# Shaping a nanobody against a zinc ribbon protein

The target, a putative zinc ribbon domain-containing protein from Methanococcoides: MDMKEFEGMVFCQSCGMPLGKDEDFGTNADGIKNDEYCLYCYQTGKFTQPDITLEEMIEQTSKAIDKEGVMSLEEAKELSQQNIPKLKRWK

The starting nanobody: QVQLQESGGGLVQAGGSLRLSCAASRSISILYAMNWYRQPPGMQRELVATIFINDSTDYADSVKGRFTISRDRARNTVYLQMNSLKPEDTGVYYCNAVLSLGSPDNYVDYWGQGTQVTVSS

The two are predicted to dock like this:
């Protein structure tokens, strides 16, 4: 019933974006779906942007959300700054 | 910011059906979850149904088997099909959209204005 029951299966551990369909997930080296990262961050067993810094990822994700228009840039940046550093990739 | 507009409420006799709609002003494809809440007269607002980004759903025990939440991503609309309505289903029904990154513990949500559902005996 609450949001915590869904927590472990839904968020890209690199950029933080929620993941819905199998096609939104990245792929391992063998082409099988990767359960932890999205297709934009992880393909064929490798990060697509291996040298991107944490600060750059926060900015990139914030701008992508702002472009969708669902929340303000300031809200997107605050949410990204709070949550992206806690993801597996950046620990 | 996404804005939410509920519609479809009204007066219905017990045993009847209604379908509520929640139209979003922006794409709902990146939303973690969308919810329906209700506030019965003189009571606190309570969660009724949830649809998650992967289309999985969850329901309050009191409505399970009678209510169905669904989504049309192309129309940016979430629905609540309410069958076998009872007087205790009376209340204001609110649409709620949840956007989160990386964790449901820190999120932003948005609320519609609500639509009245009244079920008479």
């Amino acid at each position: 019933m609450d949001m915590k029951e869904f927590e472990g299966m839904v968020f890209c551990q690199s950029c933080g974006m929620p993941l819905g369909k199998d096609e939104d997930f990245g792929t391992n080296a063998d082409g099988i779906k990767n359960d932890e990262y999205c297709l934009y961050c992880y393909q064929t067993g490798k990060f697509t942007q291996p040298d991107i810094t944490l600060e750059e990822m926060i900015e990139q994700t914030s701008k992508a959300i702002d472009k969708e228009g669902v929340m303000s840039l300031e809200e997107a940046k605050e949410l990204s700054q709070q949550n992206i550093p806690k993801l597996k990739r950046w620990k | 910011q996404v804005q939410l507009q509920e519609s479809g409420g009204g007066l219905v006799q017990a045993g009847g059906s209604l379908r509520l709609s929640c139209a979003a002003s922006r794409s709902i494809s990146i939303l973690y979850a969308m919810n329906w809440y209700r506030q019965p007269p003189g009571m606190q607002r309570e969660l009724v149904a949830t649809i998650f980004i992967n289309d999985s759903t969850d329901y309050a025990d009191s409505v399970k088997g009678r209510f169905t939440i669904s989504r049309d991503r192309a129309r940016n609309t979430v629905y609540l099909q309410m069958n076998s309505l009872k007087p205790e289903d009376t209340g204001v029904y609110y649409c709620n959209a949840v956007l989160s990154l990386g964790s449901p513990d820190n999120y932003v949500d948005y609320w519609g204005q609500g639509t009245q559902v009244t079920v008479s005996s």

The nanobody's CDR3 loop lies against a hydrophobic patch formed by target Met17 and the helical residues Ile65 and Leu79. CDR1 reaches target Glu68 and Val70, and both loops, along with CDR2, meet the target's N-terminal region, including Met3, Phe6 and Phe11. Numbering is sequential along each chain, with no antibody scheme applied.

All structures and binding outcomes here come from computation, not from experiment. Each mutant carries substitutions in the nanobody and is compared with the baseline, the best design so far.

## The CDR2 edge and the CDR3 loop

The first mutant changes isoleucine 53 to asparagine and asparagine 54 to aspartate. Predicted affinity holds steady. Position 53 trades target Pro18, Leu19 and Gly20 for Met9, while position 54 stays on Gly20. This edge of CDR2 seems to tolerate polar side chains.

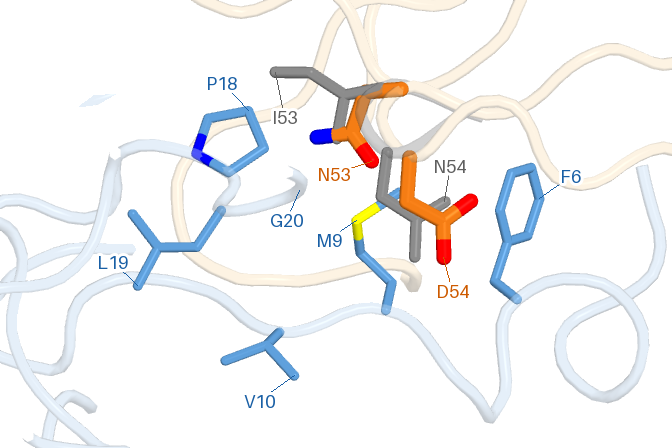
Isoleucine 53 to asparagine and asparagine 54 to aspartate near target Met9, Pro18 and Gly20, with old side chains gray, new ones orange and target residues blue. Only one of the repeated predictions is pictured each time, with dashes for its possible hydrogen bonds; the description keeps to bonds found in a majority of the models.

Changing proline 104 to glutamate also leaves the modelled interaction about the same. Both side chains rest on target Met3 and Phe11, so the proline ring appears dispensable for this CDR3 contact.

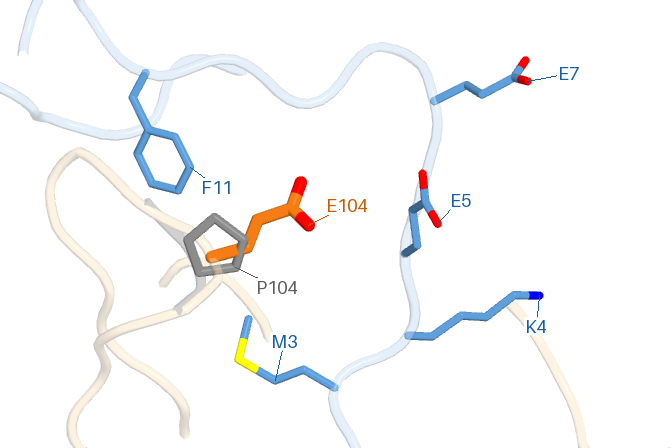
Proline 104 to glutamate near target Met3 and Phe11.

Next come tyrosine 32 to lysine, leucine 99 to valine, leucine 101 to phenylalanine and glycine 102 to tryptophan. Predicted affinity falls sharply, and no reliable binding geometry emerges. In the baseline, Tyr32 covers target Met3, Phe6 and Phe11, Leu101 sits in the hydrophobic patch, and Gly102 hydrogen-bonds to target Gly16. Added charge or bulk could disrupt any of these, but the cause is unresolved.

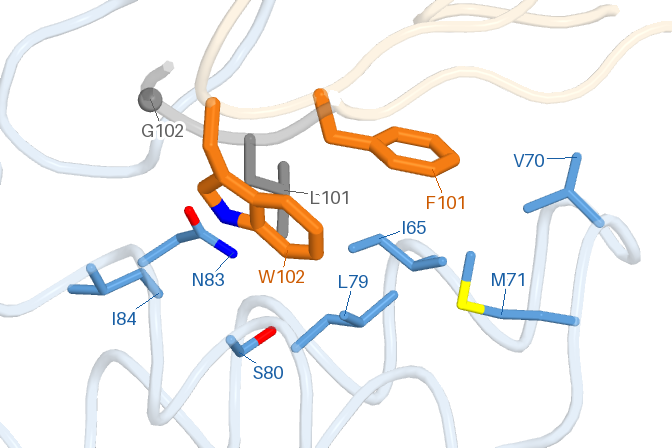
Leucine 101 to phenylalanine and glycine 102 to tryptophan near target Ile65, Leu79 and Asn83.

## Around the hydrophobic patch

Leucine 99 to phenylalanine, on its own, is predicted to stabilize the complex. The leucine touches only target Met71, whereas the ring also reaches Met17, Ile65, Val70 and Leu79, probably filling a nonpolar hollow. Nearby, the binder's Tyr110 moves its hydrogen bond from target Glu75 to the Val70 backbone. This mutant becomes the baseline.

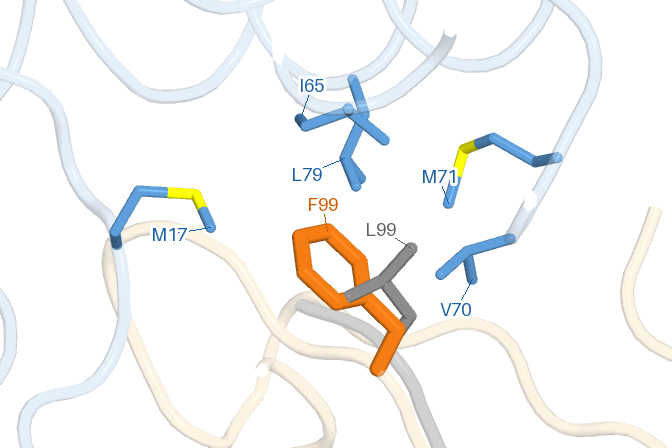
Leucine 99 to phenylalanine among target Met17, Ile65, Val70, Met71 and Leu79.

With threonine 50 to methionine and phenylalanine 99 to tryptophan, the modelled interaction gets weaker. Met50 picks up target Glu5, but Trp99 loses Ile65 and Leu79. The larger ring may be unable to seat as deeply.

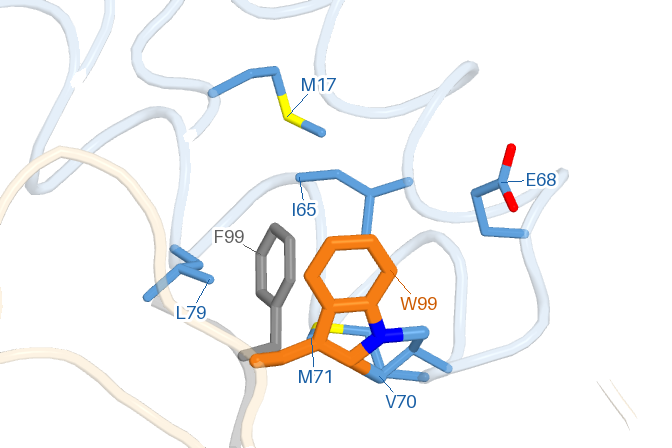
Phenylalanine 99 to tryptophan near target Met17, Ile65 and Leu79.

Another mutant combines arginine 26 to glutamine, phenylalanine 52 to arginine, serine 100 to tyrosine and tyrosine 110 to phenylalanine. Predicted affinity falls steeply. Gln26 keeps target Gly69 and Tyr100 adds Phe6, but Arg52 abandons Phe6, and Phe110 lacks the hydroxyl that bonds to Val70. The binder's Tyr32 also leaves target Phe11, possibly crowded out by Tyr100.

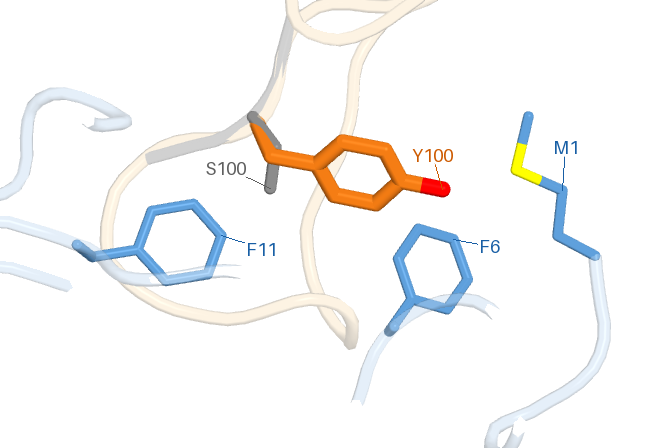
Serine 100 to tyrosine near target Phe6 and Phe11.

Isoleucine 30 to tryptophan with phenylalanine 99 to methionine is predicted to destabilize the complex. Both positions lose target Val70, and Met99 also loses Leu79. A flexible chain may fill the hollow less completely than a flat ring.

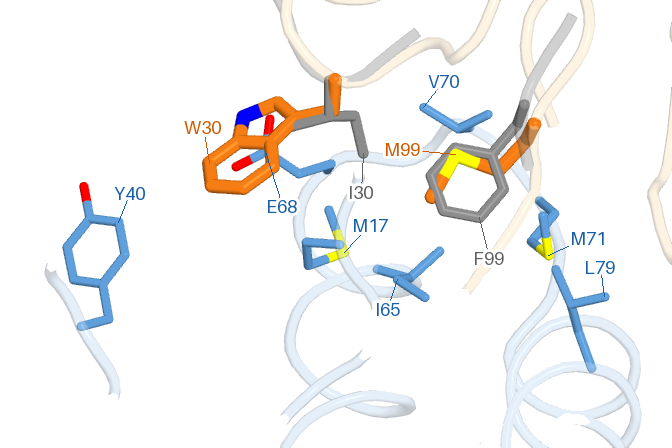
Phenylalanine 99 to methionine and isoleucine 30 to tryptophan near target Met17, Val70 and Leu79.

Pairing isoleucine 53 to asparagine with leucine 101 to phenylalanine makes the modelled interaction much weaker. Asn53 only grazes the target. Phe101 trades target Met17 for Ile84 and a backbone bond to Asn83, and the binder's Val2 loses its hydrogen bonds to target Gly69 and Val70. Since Asn53 was tolerated earlier, suspicion falls on the ring, which may shift the whole nanobody.

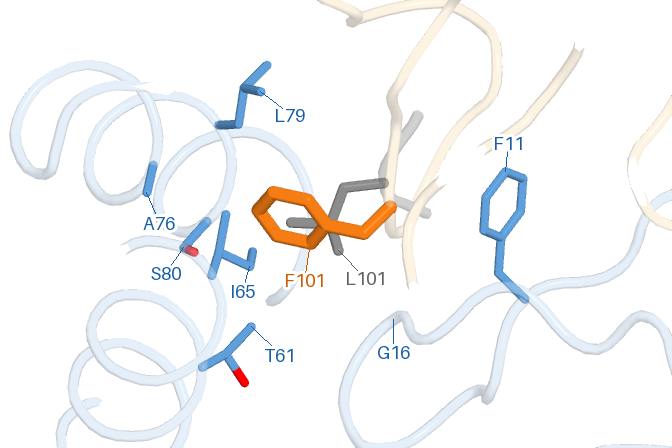
Leucine 101 to phenylalanine near target Thr61, Ile65 and Leu79.

## CDR2 and the center of CDR3

Asparagine 54 to serine makes no real difference to predicted affinity. The shorter side chain keeps target Gly20 and gives up Met9, a contact that appears to matter little.

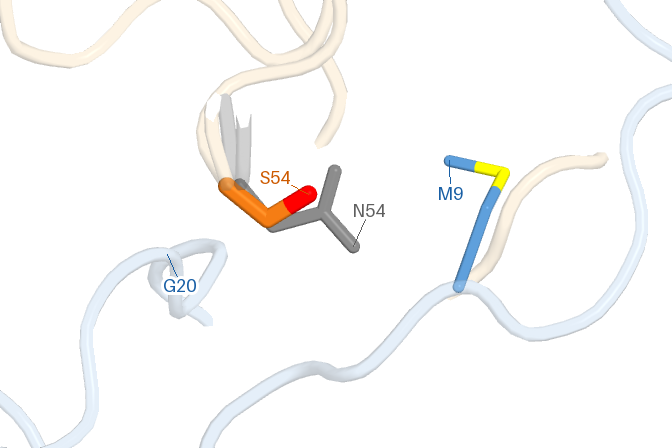
Asparagine 54 to serine near target Met9 and Gly20.

The modelled interaction is likewise about the same after aspartate 58 to arginine. A like-charge encounter with target Glu5 becomes a salt bridge, yet the baseline stands. If the pair is exposed, water may compete away the benefit.

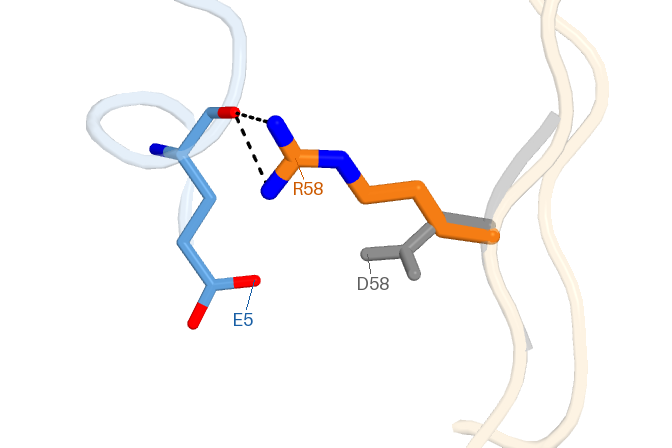
Aspartate 58 to arginine beside target Glu5.

Threonine 50 to tyrosine, phenylalanine 99 to leucine, leucine 101 to phenylalanine and proline 104 to valine come together, and predicted affinity falls. Tyr50 gains a hydrogen bond to target Glu5 and Val104 adds Met3. However, Leu99 retreats to Val70 and Met71, and Phe101 loses Gly16, Met17, Thr61 and Ser80. Gains at the rim apparently cannot repay losses at the center.

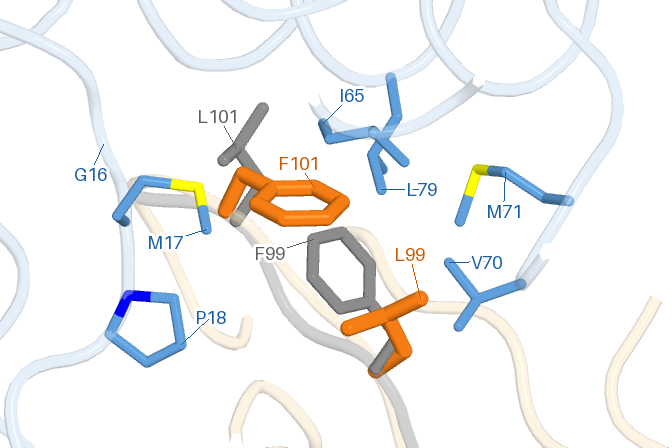
Leucine 101 to phenylalanine and phenylalanine 99 to leucine near target Met17, Ile65 and Leu79.

Phenylalanine 99 to tyrosine plus serine 103 to threonine weakens the modelled interaction. Position 103 remains marginal, while Tyr99 and the binder's Ile30 both lose target Met17. The added hydroxyl plausibly fits poorly among nonpolar neighbors.

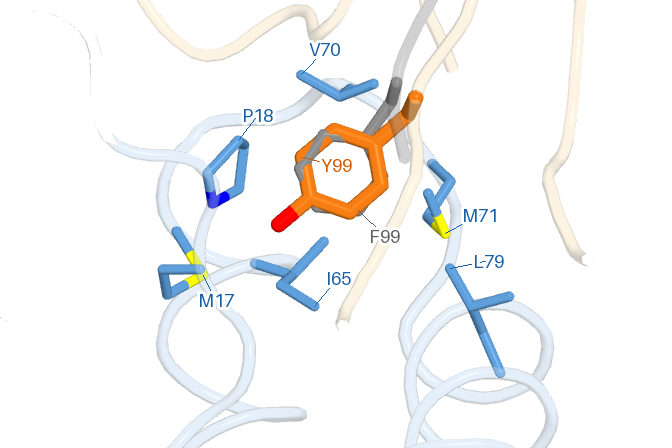
Phenylalanine 99 to tyrosine near target Met17, Ile65 and Val70.

## The flanks of the site

With arginine 26 to threonine and valine 108 to arginine, predicted affinity rises. Thr26 hydrogen-bonds to the backbone of target Glu68, where the arginine merely leaned on Gly69. Arg108 reaches target Met71, which the valine no longer held steadily, and later models add Leu79 and a salt bridge to Glu78. Either substitution could be responsible, and both enter the baseline.

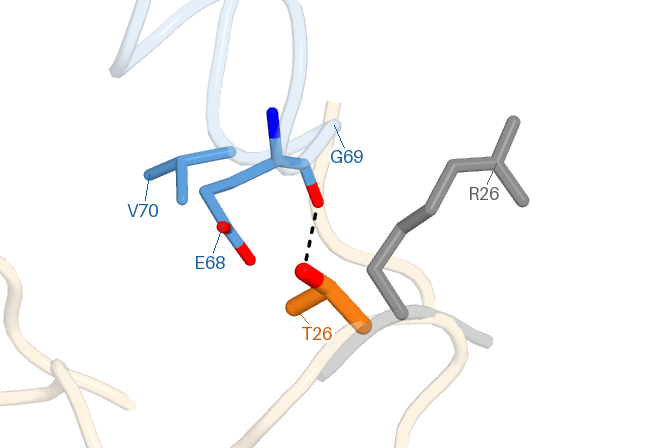
Arginine 26 to threonine near target Glu68, Gly69 and Val70.

The next mutant changes alanine 33 to leucine, phenylalanine 52 to alanine, serine 56 to threonine and serine 100 to alanine. The modelled interaction gets stronger. Leu33 newly meets target Met3 and Phe6, Thr56 joins it on Phe6, and Ala52 keeps Phe6 while adding Met9. Ala100 stays on Phe11. Removing the ring at 52 may let target Phe6 settle among smaller side chains, including the binder's Thr50. All four substitutions are carried forward, with the credit undivided.

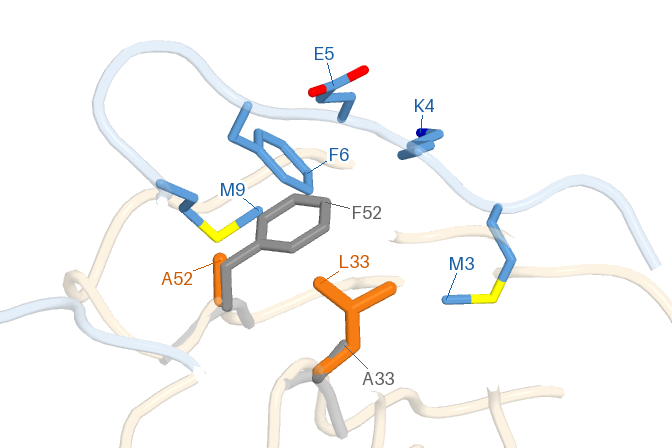
Phenylalanine 52 to alanine and alanine 33 to leucine near target Met3, Phe6 and Met9.

## The patch and its flanks together

Isoleucine 30 to glutamine, leucine 33 to alanine, phenylalanine 99 to leucine and alanine 100 to phenylalanine are predicted to destabilize the complex severely. Gln30 loses target Glu68, Ala33 loses Met3, and Leu99 loses Met17, Ile65 and Leu79. Phe100 adds Met9, but the binder's Tyr32 leaves target Phe11, as it did beside Tyr100.

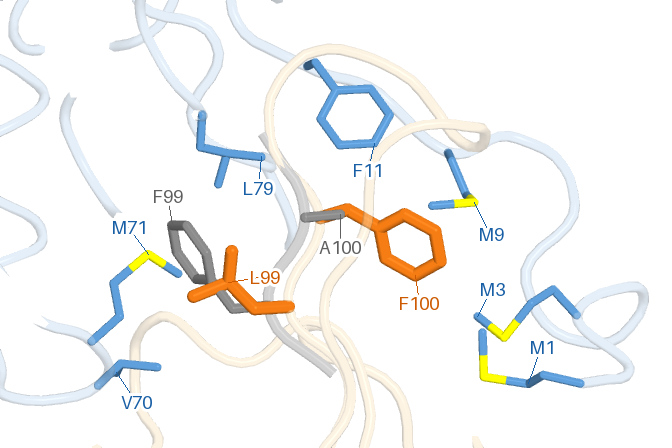
Phenylalanine 99 to leucine and alanine 100 to phenylalanine near target Met9, Phe11 and Met71.

Predicted affinity also drops far with phenylalanine 99 to leucine, leucine 101 to phenylalanine, arginine 108 to alanine and aspartate 109 to glutamate. Leu99 holds only target Val70, Ala108 forfeits Met71, Leu79 and the Glu78 salt bridge, and Glu109 drifts from Met1. Phe101 keeps most of the leucine's partners, so the losses at 99 and 108 are the clearer explanation.

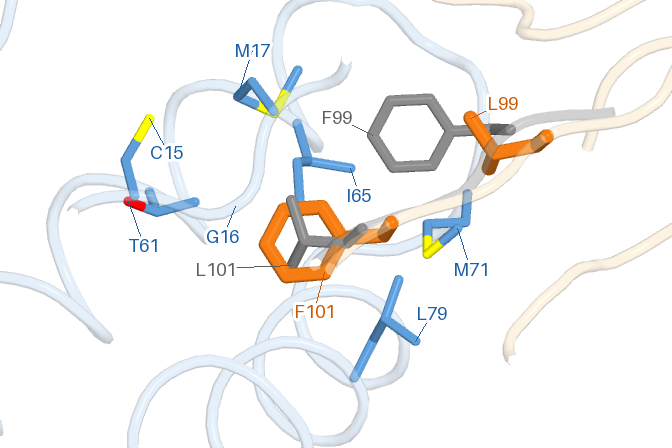
Leucine 101 to phenylalanine and phenylalanine 99 to leucine near target Met17, Ile65 and Met71.

Threonine 26 to arginine, leucine 33 to alanine, threonine 56 to serine and leucine 101 to isoleucine give a weaker modelled interaction. Ser56 retains target Phe6, but Arg26 loses the Glu68 hydrogen bond and Ala33 loses steady contact. Ile101 misses target Thr61, Ile65, Ser80 and Ile84, suggesting that branching next to the backbone suits this pocket poorly.

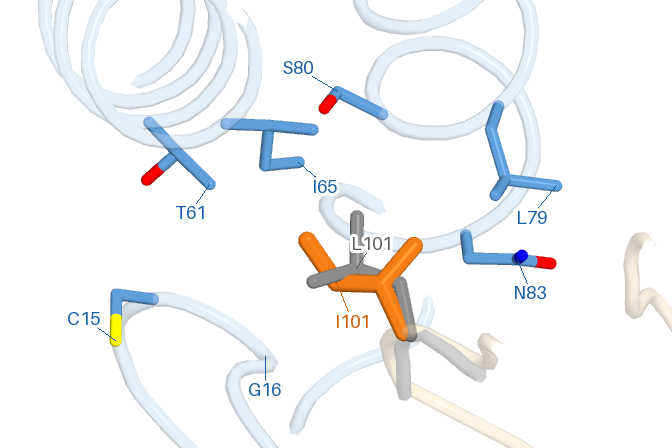
Leucine 101 to isoleucine near target Thr61, Ile65 and Ser80.

A mutant restoring starting residues, with threonine 26 to arginine, leucine 33 to alanine, phenylalanine 99 to leucine and arginine 108 to valine, lowers predicted affinity. The bonds to target Glu68 and Glu78 disappear, Ala33 only brushes Phe6, and Leu99 again reaches just Val70 and Met71.

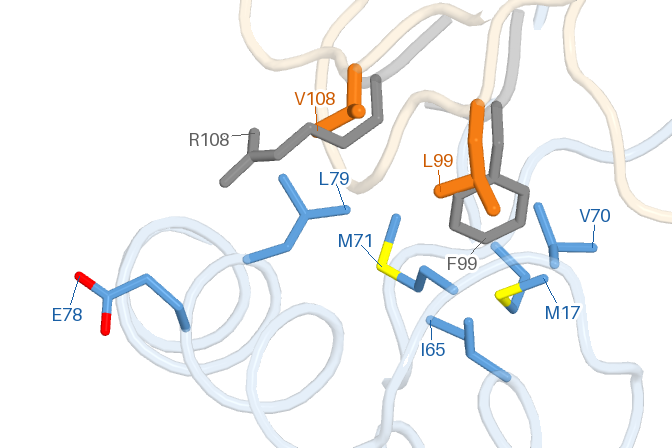
Phenylalanine 99 to leucine and arginine 108 to valine near target Met71, Glu78 and Leu79.

Asparagine 96 to phenylalanine with alanine 100 to histidine is predicted to destabilize the complex. Position 96 hardly meets the target in either form. His100 adds target Met9, while the binder's Tyr32 and Tyr37 lose target Met3 and Met1, respectively. The new rings may disturb their neighbors' packing.

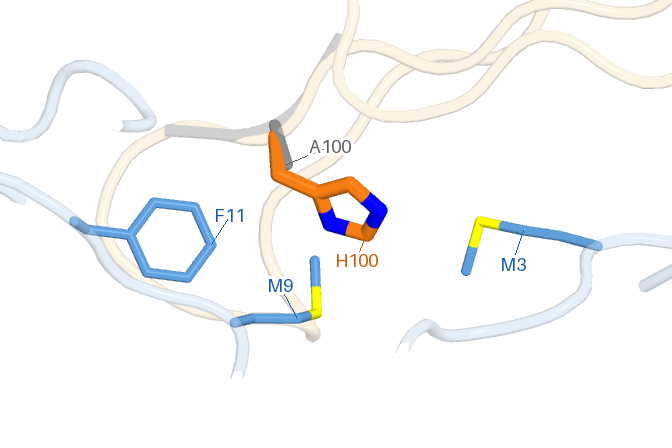
Alanine 100 to histidine near target Met3, Met9 and Phe11.

## What this target wants from a binder

The best design carries Thr26, Leu33, Ala52, Thr56, Phe99, Ala100 and Arg108. Its interface is confidently modelled, and its predicted affinity is far above that of the start.

Its sequence: QVQLQESGGGLVQAGGSLRLSCAASTSISILYLMNWYRQPPGMQRELVATIAINDTTDYADSVKGRFTISRDRARNTVYLQMNSLKPEDTGVYYCNAVFALGSPDNYRDYWGQGTQVTVSS

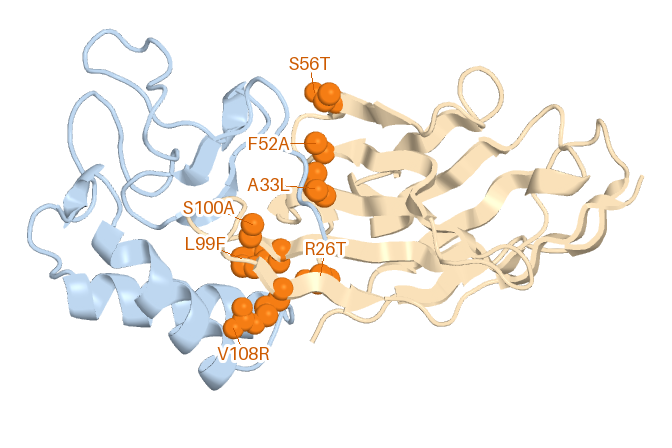
The whole final complex, with the target pale blue, the binder pale orange and side chains that differ from the start as orange spheres.

The predictions favor a hydrophobic core built on binder Phe99 and Leu101, against target Met17, Ile65 and Leu79, with Gly102 bonding to the target's Gly16 backbone. Phe99 has the firmest support, as the only retained substitution tested alone.

Around target Met3, Phe6 and Phe11, the models favor the binder's Tyr32 and Leu33, threonine at 56 and small residues at 52 and 100. On the opposite flank they favor a short hydrogen-bond donor at 26 and arginine at 108, whose long stem packs while its charge meets target Glu78. Binder positions 54, 58 and 104 appear tolerant, with no predicted gain from the changes tried.

The predictions argue against leucine, methionine, tyrosine or tryptophan at 99, phenylalanine or isoleucine at 101, and rings at 100. Apart from leucine at 99, these appear only alongside other substitutions, so each warning is an inference.